User: The target is the SCP2 sterol-binding domain-containing protein from a Candidatus Helarchaeota archaeon.

Target sequence: MATVDDVINWVKTLADKINNQKANKEIIKKWIKKNYWGKIISWKMDGKGFFLIITRDGEAKFGTGDYPSPEVTMLISPDAFMELLKKDPYTGLKGMLTTNQLVIRGNLNEANKFLGAVKEILK

Starting antibody Fv, with each chain numbered sequentially: VH: EVQLVESGGGVVQPGRSLRLSCAASGFTFSDYNMHWVRQAPGKGPEWVAVITAGVGFPHSADSVKGRFTISRDNSFNTLYLQMNSLGPEDTAVYYCARQPRDEGKFKSIDYFDFWGQGTLVTVSS VL: QSVLTQPPSVSGAPGQRVTISCTGSSSNIGAGNSVHWYQQLPGRAPKLLIFDNNKRPSGVPDRFSGSKSGTSASLAITGLQTEDEAYYYCQSWDDSTLDFVFGGGTKVTVL

A model of the two together, with the target as the first chain:
């Protein structure tokens, strides 16, 4: 069974992969709209909030707590999130929303695009 | 007391449209995924569509995709099903169904704990 | 055709045990997804009888029980009573079609 700390460590590892490799920065920058200086995705998991900021230069910054007005917040259990990562992003998001394993605040399409970029990075 | 009351059924000709409504009471409607499930005479139930809690993400069965649209109005505690291009295969009793939720744990819940009494749709020449 | 397969009918005398099978596939029951059961009395809507394979909602007597193994599930009714005469439907989630899937129903007749 995954824990919140397992997911936090995964997010930190993702941030390191983005920051340390130019190719990964270019992949995640596809998520950033041309007219903005960055985007934020956040999680609420077992009562804990954390987030990942991607700047327009492709730098990734992890933080804890609640961030105001992220592109999307995923309310999800640690186990469900780790399962989501194994699936096609659109299919996984739709299924988990339908079976009550996921709640989205904000823009679902932003979650889909983010997970698509992650899947390419972690190939 | 949870109540779900469907309305809007009737007899229509093939190719026509109908809009079904479901009035919900006795629970915080906006917190629940809500469904339409239909049952043709002498057959088992067939899931039609869901709209998820809150703002609502719609998802429908392949058999009705493109023809039926589920929606919700959380201000009036009402679920809707817009049915276009109806055919004889759409003849059924249409039920409004509630999917329970388990706040805080986000474990899979994939059954229906309350059903309305249904509204009959008959598609006939 | 229904995605989950049930026998069309079963019968028993009062006091006897009957079982109803529900057979799915690798994308629903065989994927590890739970099986749920509904009772439908004549002229009524379905009512939840068993959820998460073997759990009973409040008010459902313990003579109703469920189980799941592999790609199949079973509902058992012991101490069969006249009021148990109804249609019974199994239901699960299908991972591949992203649908809630049902059986075609089993009529239980009390002799």
């Amino acid at each position: 069974m995954a824990t919140v700390d397992d997911v936090i460590n995964w997010v930190k590892t993702l941030a390191d992969k983005i920051n340390n490799q130019k190719a990964n920065k270019e992949i995640i920058k596809k998520w950033i709209k041309k007219n903005y200086w960055g985007k934020i995705i956040s999680w609420k998991m077992d009562g804990k909030g954390f987030f990942l900021i991607i700047t327009r230069d492709g730098e990734a910054k992890f933080g804890t707590g609640d961030y105001p007005s992220p592109e999307v917040t995923m309310l999800i259990s640690p186990d469900a999130f780790m399962e989501l990562l194994k699936k096609d992003p659109y299919t996984g998001l739709k299924g988990m929303l339908t079976t009550n394993q996921l709640v989205i605040r904000g823009n679902l399409n932003e979650a889909n695009k983010f997970l698509g970029a992650v899947k390419e990075i972690l190939k | 007391e949870v109540q779900l009351v469907e309305s809007g059924g009737g007899v229509v000709q093939p190719g026509r449209s109908l809009r079904l409504s479901c009035a919900a009471s006795g629970f915080t409607f906006s917190d629940y995924n809500m469904h339409w499930v239909r049952q043709a005479p002498g057959k088992g139930p067939e899931w039609v569509a869901v709209i998820t809690a809150g703002v609502g993400f719609p998802h429908s069965a392949d058999s009705v995709k493109g023809r039926f649209t589920i929606s919700r109005d959380n201000s009036f505690n009402t679920l809707y099903l817009q049915m276009n291009s109806l055919g004889p295969e759409d003849t059924a009793v249409y039920y409004c169904a509630r999917q329970p939720r388990d706040e805080g744990k986000f474990k899979s819940i994939d059954y229906f704990d309350f059903w309305g009494q249904g509204t009959l749709v008959t598609v006939s020449s | 055709q229904s995605v989950l397969t049930q026998p069309p009918s079963v019968s028993g005398a009062p006091g006897q045990r009957v079982t109803i099978s529900c057979t799915g596939s690798s994308s629903n029951i065989g994927a590890g997804n739970s099986v749920h059961w509904y009772q439908q009395l004549p002229g009524r809507a379905p009512k939840l009888l068993i959820f998460d394979n073997n759990k009973r909602p409040s008010g459902v007597p313990d003579r109703f029980s469920g189980s799941k193994s592999g790609t199949s599930a079973s509902l058992a009714i012991t101490g069969l009573q006249t009021e148990d005469e109804a249609y019974y439907y199994c239901q699960s989630w299908d991972d591949s079609t992203l649908d809630f899937v049902f059986g075609g129903g089993t009529k239980v007749t009390v002799l």

Reply: All structures and outcomes here are computed predictions, with no experimental check.

User: The first trial is VH Ser108Pro/VL Leu98Asp. The serine rests against target Gln101, and the leucine against Thr91 and Lys94. What happens?

Reply: This pair is predicted to be highly damaging, so the starting design remains the reference. The antibody cannot be placed reliably on the target, leaving no contacts to show which mutation is responsible.

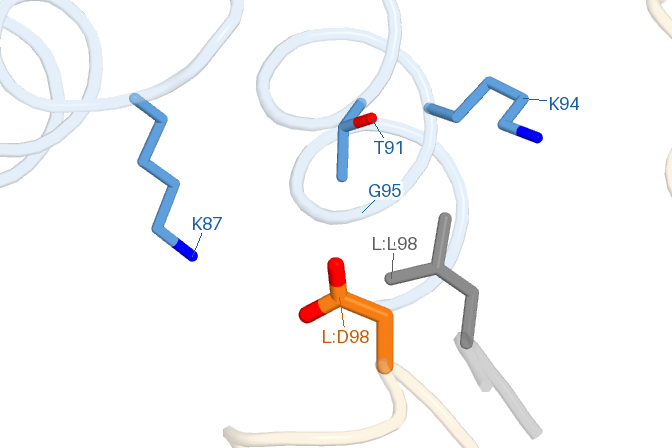
VL Leu98Asp is shown near target Lys87, Thr91, Lys94 and Gly95, with the old side chain gray, the new one orange and target residues blue. Only one of the repeated predictions is pictured each time, with dashes for its possible hydrogen bonds; the description keeps to bonds found in a majority of the models.

User: What about VH Lys107Ser/Ser108Pro? Lys107 grazes target Thr99, Asn100 and Gln101, and Ser108 meets Gln101.

Reply: A much weaker binder is expected, again with no dependable binding geometry. Proline may constrain CDR-H3 unfavorably in this background, but neither trial tests it alone.

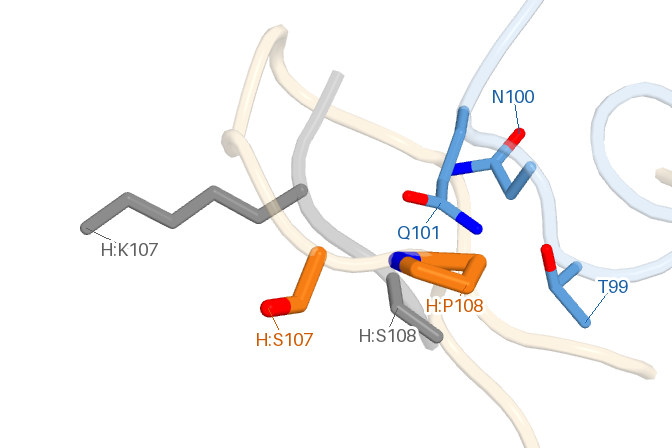
VH Lys107Ser/Ser108Pro is overlaid on the reference pose beside target Thr99, Asn100 and Gln101.

User: In VH Val50Ile/Asp102Ile/Phe106Trp, the valine starts out brushing target Thr98 and the aspartate Asn100, while the phenylalanine lies across Leu75, Ile76, Gln101 and Val103. How does it fare?

Reply: It is predicted to be damaging and is dropped. VH Ile50 packs against target Thr98, but VH Ile102 has no lasting contact and VH Trp106 loses target Gln101. VH Asn33 also loses its hydrogen bond to the target's Leu97 backbone. The added bulk may shift the fit.

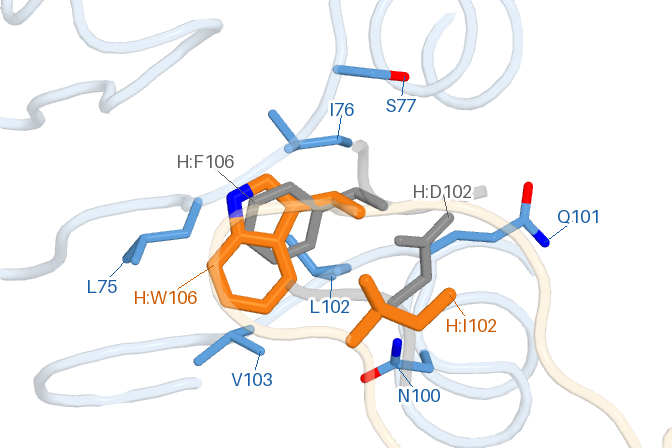
VH Asp102Ile/Phe106Trp appears with target Leu75, Ile76, Asn100, Gln101 and Val103.

User: And VH Thr52Val/Gly54Leu, in CDR-H2? Thr52 sits against target Leu97, and Gly54 has no stable contact.

Reply: This is expected to be a stronger binder and becomes the reference. VH Val52 keeps target Leu97, and VH Leu54 skims the target strand from Val103 to Arg105. VH Val55 gains target Ile104, although VH Phe57 leaves target Leu97. Extra nonpolar surface plausibly suits this largely hydrophobic patch, though neither mutation can be credited alone.

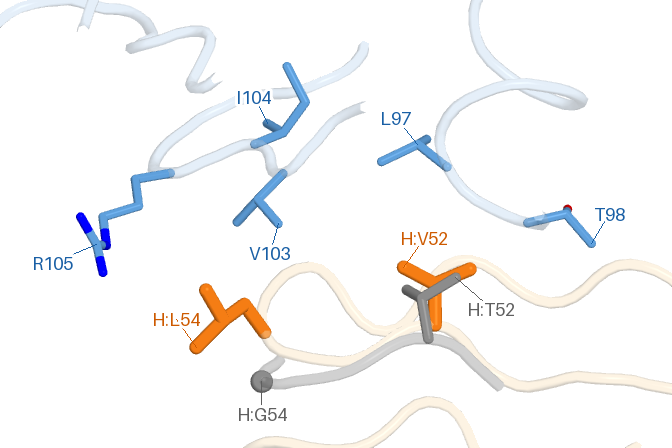
VH Thr52Val/Gly54Leu is drawn with target Leu97, Thr98, Val103, Ile104 and Arg105.

User: VH Leu54Tyr/Phe106Glu replaces the leucine skimming that strand and the ring covering target Leu75, Ile76, Gln101 and Val103. What is the prediction?

Reply: Much weaker binding is expected, and the reference stands. No reliable pose emerges. A charged glutamate probably suits the ring's mostly nonpolar site poorly, though the tyrosine may contribute.

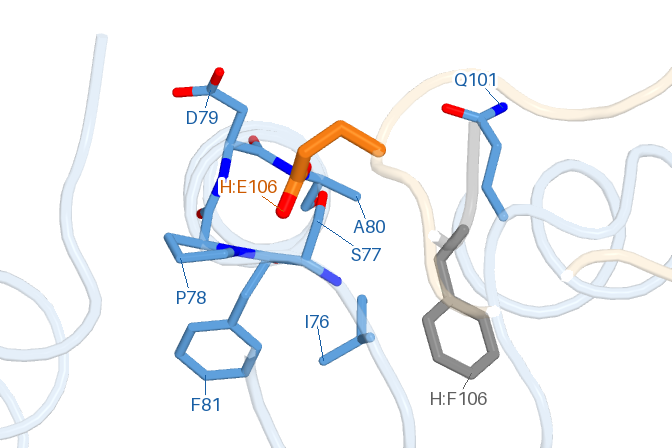
VH Phe106Glu is superimposed on the reference pose near target Ile76, Ser77, Asp79 and Gln101.

User: How about VH Asp110Thr/VL Leu98Gly? The aspartate lightly touches target Thr99, and the leucine leans on Lys94.

Reply: The pair is predicted to be tolerated, with no real gain, and is not kept. VH Thr110 packs against target Thr99, while VL Gly98 makes no steady contact. VH His59 loses target Thr98, and the VH Pro100 backbone loses its hydrogen bond to target Asn100. Gain and losses may cancel.

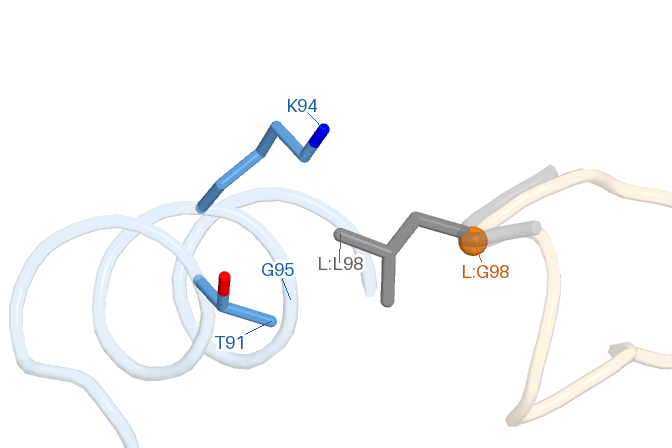
VL Leu98Gly is shown beside target Thr91, Lys94 and Gly95.

User: What does VH Ser108Pro/VL Leu98Asp do on the current reference, where the serine contacts target Gln101 and the leucine Lys94?

Reply: It is predicted to be severely damaging here too. The proline keeps target Gln101, and the aspartate forms a salt bridge with target Lys94, while VH His59 loses target Thr98. A surface salt bridge may barely repay the cost of shedding water, but the contacts do not explain so large a decline.

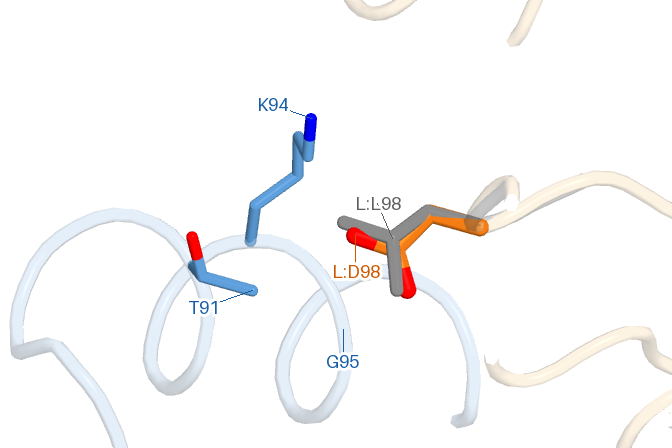
VL Leu98Asp appears next to target Thr91, Lys94 and Gly95.

User: Next is VH Val55Gln/VH Phe106Met/VL Leu98Gln. The valine contacts target Ile104, the phenylalanine the patch around Leu75, and the leucine Lys94. What follows?

Reply: The variant is expected to be a far weaker binder. VH Gln55 only grazes target Ile104 and Gly106, VH Met106 loses target Gln101, and VH His59 loses target Thr98. VL Gln98 meets target Thr91 and hydrogen-bonds to the Gly95 backbone, which apparently cannot offset the thinner packing.

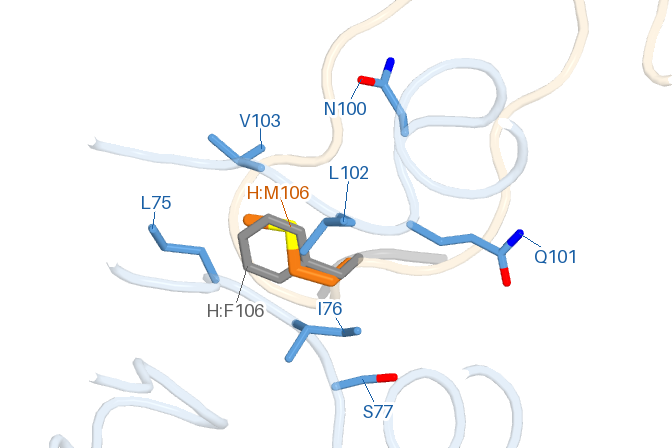
VH Phe106Met is drawn among target Leu75, Ile76, Gln101 and Val103.

User: And VH Ser108Asn/VH Ile109Leu/VL Leu98Met? The serine touches target Gln101, the isoleucine shares a backbone hydrogen bond with Thr99, and the leucine touches Lys94.

Reply: These mutations are predicted to be very damaging. All three contacts survive, and the methionine adds target Thr91, although VH Phe106 loses target Gln101. Such small differences leave the result largely unexplained.

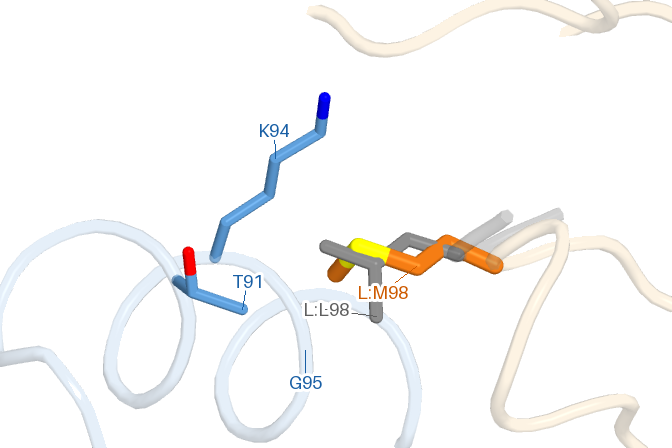
VL Leu98Met is shown with target Thr91, Lys94 and Gly95.

User: What of VH Gln99Leu/VH Phe106Thr/VL Trp93Tyr? The glutamine hydrogen-bonds to the target's Thr98 backbone, the phenylalanine covers the Leu75 patch, and the tryptophan lies on Thr98 and Thr99.

Reply: A far weaker binder is expected. VH Leu99 trades the hydrogen bond for contact with target Asn100, VH Thr106 moves to target Asp79, and VL Tyr93 keeps only target Thr99. VH Asn33 now bonds to the target's Thr98 backbone, but VH Arg101 approaches the similarly charged target Arg105. Losing the aromatic anchor may let the interface slip.

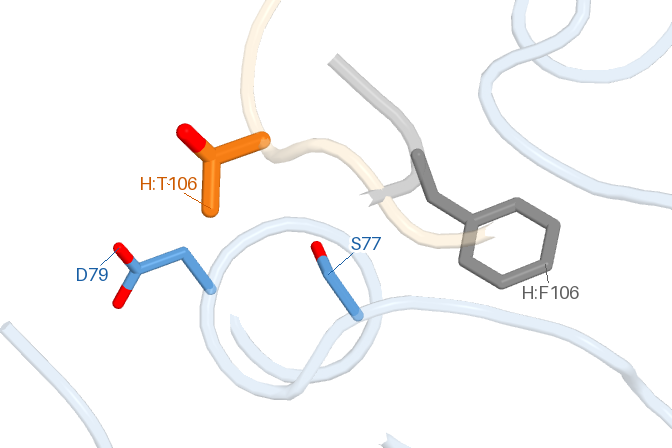
VH Phe106Thr appears near target Ser77 and Asp79, with the reference binder overlaid on the new pose.

User: Consider VH Pro100Thr/VH Arg101Gly/VH Ser108Gln/VL Phe100Gly. The proline's backbone bonds to target Asn100, which the arginine brushes. The serine meets target Gln101, and the phenylalanine Thr98.

Reply: The set is predicted to be damaging, so the reference is unchanged. VH Gln108 reaches both target Thr99 and Gln101, and VH Gly101 still brushes target Asn100, but VH Thr100 and VL Gly100 lose steady contact. The missing bond and ring probably outweigh the gain.

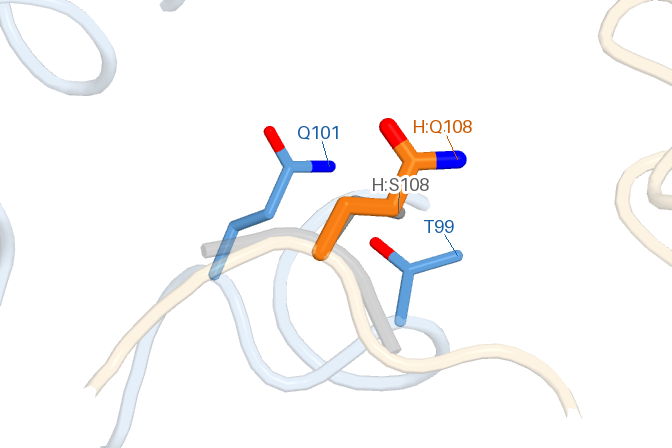
VH Ser108Gln is drawn beside target Thr99 and Gln101.

User: How does VH Phe57Leu/Asp102Asn/Ser108Pro/Tyr111Glu do? Phe57 contacts target Tyr90, Lys94 and Leu108, and Ser108 contacts target Gln101. The other two have no stable target partner.

Reply: It is predicted to be advantageous, and all four mutations enter the reference. VH Leu57 keeps target Lys94 and Leu108, VH Pro108 keeps target Gln101, and VH Asn102 gains a hydrogen bond to the target's Asn100 backbone. VH Glu111 remains unengaged, while VH His59 and VL Leu98 loosen from target Thr98 and Lys94, respectively. The new bond may help, and proline evidently can be accommodated in this combination.

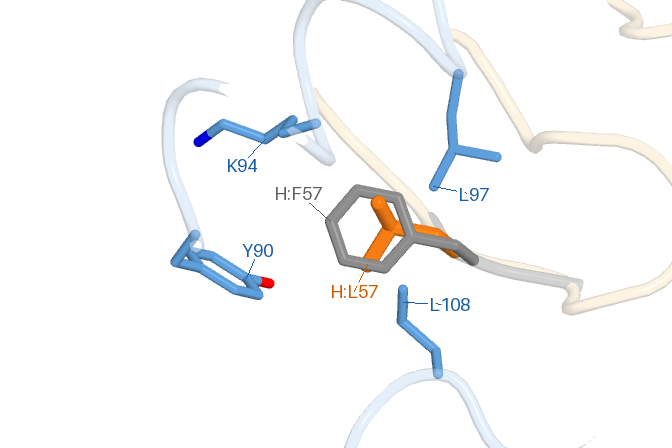
VH Phe57Leu is shown with target Tyr90, Lys94, Leu97 and Leu108.

User: And VH Asn33Gln/Val55Ala/Lys105Arg/Phe106Tyr? The asparagine bonds to target Leu97 and Asn100, the valine contacts Ile104 and Leu108, the lysine grazes Ser77, and the phenylalanine covers its usual patch.

Reply: This is expected to be a much weaker binder and is discarded. Its placement is too uncertain to read contacts from. Disturbing hydrogen bonds and two packing sites together may be the cause.

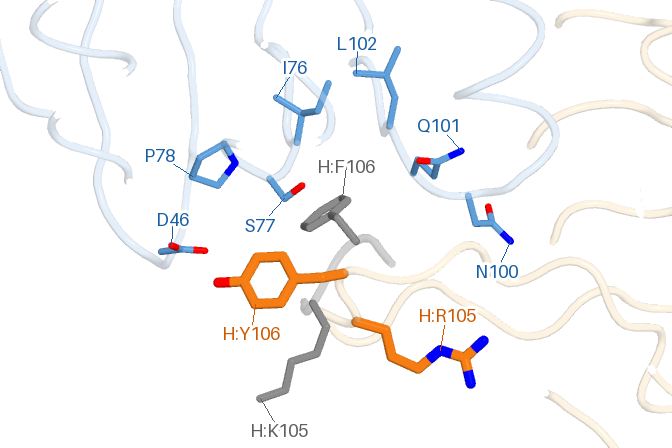
VH Lys105Arg/Phe106Tyr is overlaid on the reference pose near target Ile76, Ser77, Asn100 and Gln101.

User: What about VH Asp110Thr/VL Trp93Asn/VL Leu98Asp? The aspartate brushes target Thr99, the tryptophan rests on Thr98 and Thr99, and the leucine now just skims Thr91, Lys94 and Gly95.

Reply: Predicted binding is about the same, so the reference stays. VH Thr110 packs against target Thr99, which VL Asn93 only grazes, and VL Asp98 contacts target Lys94. VH Val52 gains target Thr98 and VH His59 hydrogen-bonds to target Lys94, while VH Asn33 loses its bond to target Asn100. These exchanges seem to balance.

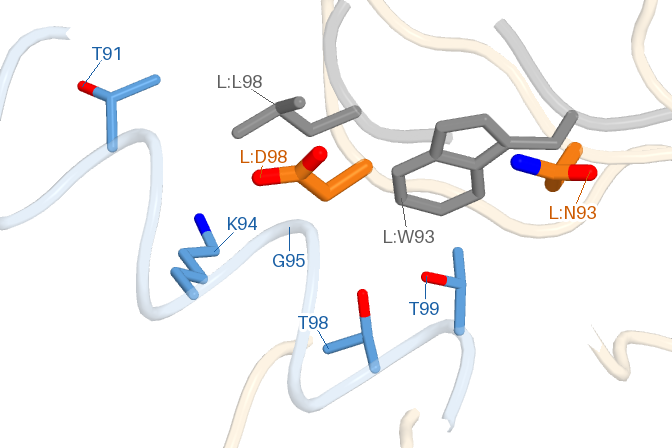
VL Trp93Asn/Leu98Asp appears with target Thr91, Lys94, Gly95, Thr98 and Thr99.

User: And VH Asp31Glu/VH Asp110Thr/VL Trp93Asn? Asp31, in CDR-H1, has no steady contact, while the other two meet target Thr98 and Thr99 as before.

Reply: A stronger binder is expected, and it becomes the reference. VH Glu31 stays unengaged, the previous trial's changes around target Lys94 and Thr98 to Asn100 recur, and VL Leu98 regains its packing against target Lys94. Leucine may suit the lysine's aliphatic stem better than aspartate does, but VH position 31 also differs between these trials.

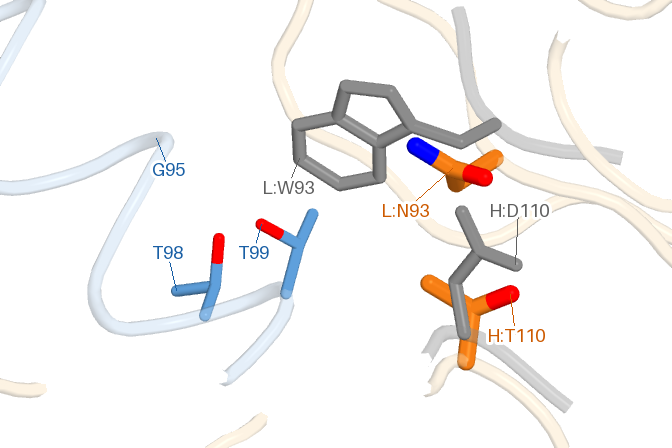
VH Asp110Thr/VL Trp93Asn is drawn beside target Gly95, Thr98 and Thr99.

User: What happens with VH Leu57Phe/VH Thr110Ile/VL Phe100Leu? The leucine now contacts target Tyr90, Lys94 and Leu108, the threonine Thr99, and the phenylalanine Thr98.

Reply: The combination is predicted to be highly damaging and is rejected. No trustworthy pose results. Earlier references accommodate VH Phe57, so the other mutations or the changed surroundings may be responsible.

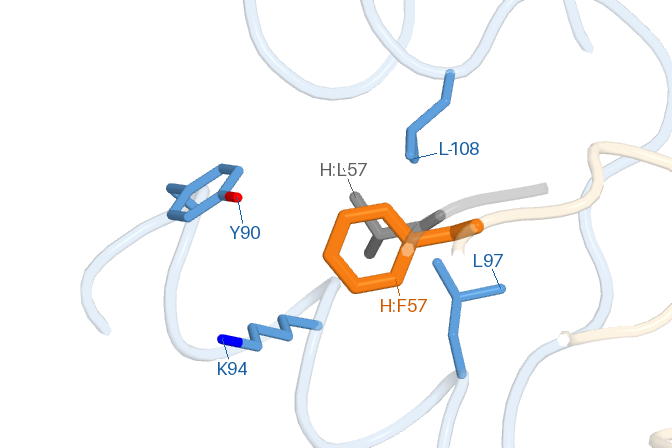
VH Leu57Phe is shown near target Tyr90, Lys94, Leu97 and Leu108.

User: And VH Arg101Tyr/VL Leu98Gly/VL Phe100Leu? The arginine grazes target Asn100, the leucine lies against Lys94 and Gly95, and the phenylalanine against Thr98.

Reply: It is expected to be a far weaker binder. VH Tyr101 still grazes target Asn100, but both VL positions disengage. VH Val52 loses target Thr98, and VH His59 its bond to target Lys94. Shrinking two CDR-L3 side chains probably removes support along this target helix.

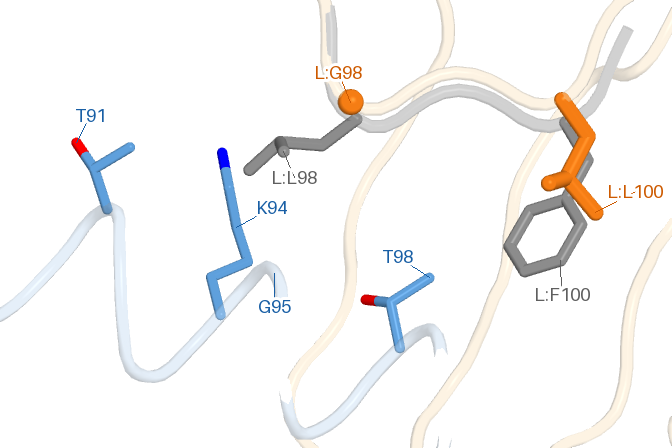
VL Leu98Gly/Phe100Leu appears with target Thr91, Lys94, Gly95 and Thr98.

User: Which design is best overall?

Reply: It carries VH Asp31Glu/Thr52Val/Gly54Leu/Phe57Leu/Asp102Asn/Ser108Pro/Asp110Thr/Tyr111Glu and VL Trp93Asn. It is expected to be a much stronger binder than the start, with a confidently modelled interface.

Its sequence is: VH: EVQLVESGGGVVQPGRSLRLSCAASGFTFSEYNMHWVRQAPGKGPEWVAVIVALVGLPHSADSVKGRFTISRDNSFNTLYLQMNSLGPEDTAVYYCARQPRNEGKFKPITEFDFWGQGTLVTVSS VL: QSVLTQPPSVSGAPGQRVTISCTGSSSNIGAGNSVHWYQQLPGRAPKLLIFDNNKRPSGVPDRFSGSKSGTSASLAITGLQTEDEAYYYCQSNDDSTLDFVFGGGTKVTVL

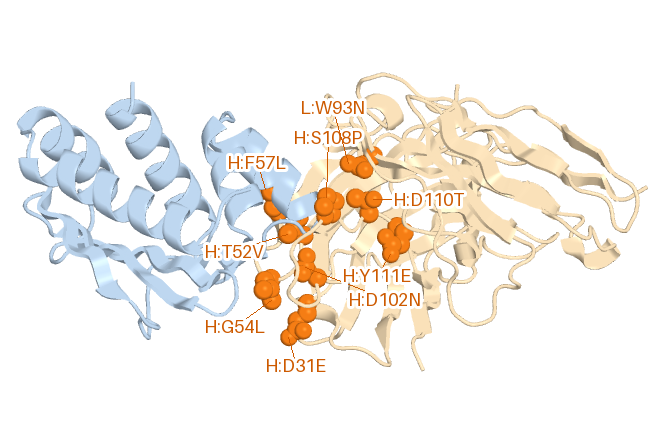
The whole final complex shows the target in pale blue and the binder in pale orange, with side chains that differ from the start as orange spheres.

User: What does this target want from a binder?

Reply: The predictions favor nonpolar packing around a hydrogen-bonded center, though no mutation is tested alone. In CDR-H2, aliphatic VH Val52, Leu54, Val55 and Leu57 cover target Leu97, Ile104, Leu108 and their neighbors. Phenylalanine is preferred at VH 106, against target Leu75, Ile76 and Val103, and every variant replacing it is predicted to be weaker.

At the center, VH Asn33, Gln99 and Asn102, all amide residues, join the VH Ile109 backbone in bonding to the target backbone from Leu97 to Asn100. Small, neutral VH Thr110 fits against target Thr99. VH His59 and nonpolar VL Leu98 meet target Lys94, and aromatic VL Phe100 covers target Thr98.

The predictions argue against shrinking VL Phe100, making VH Val55 smaller or polar, or giving up those backbone bonds. A salt bridge to target Lys94 brings no evident benefit, and VH Pro108 is favored only alongside the mutations that accompany it into the reference.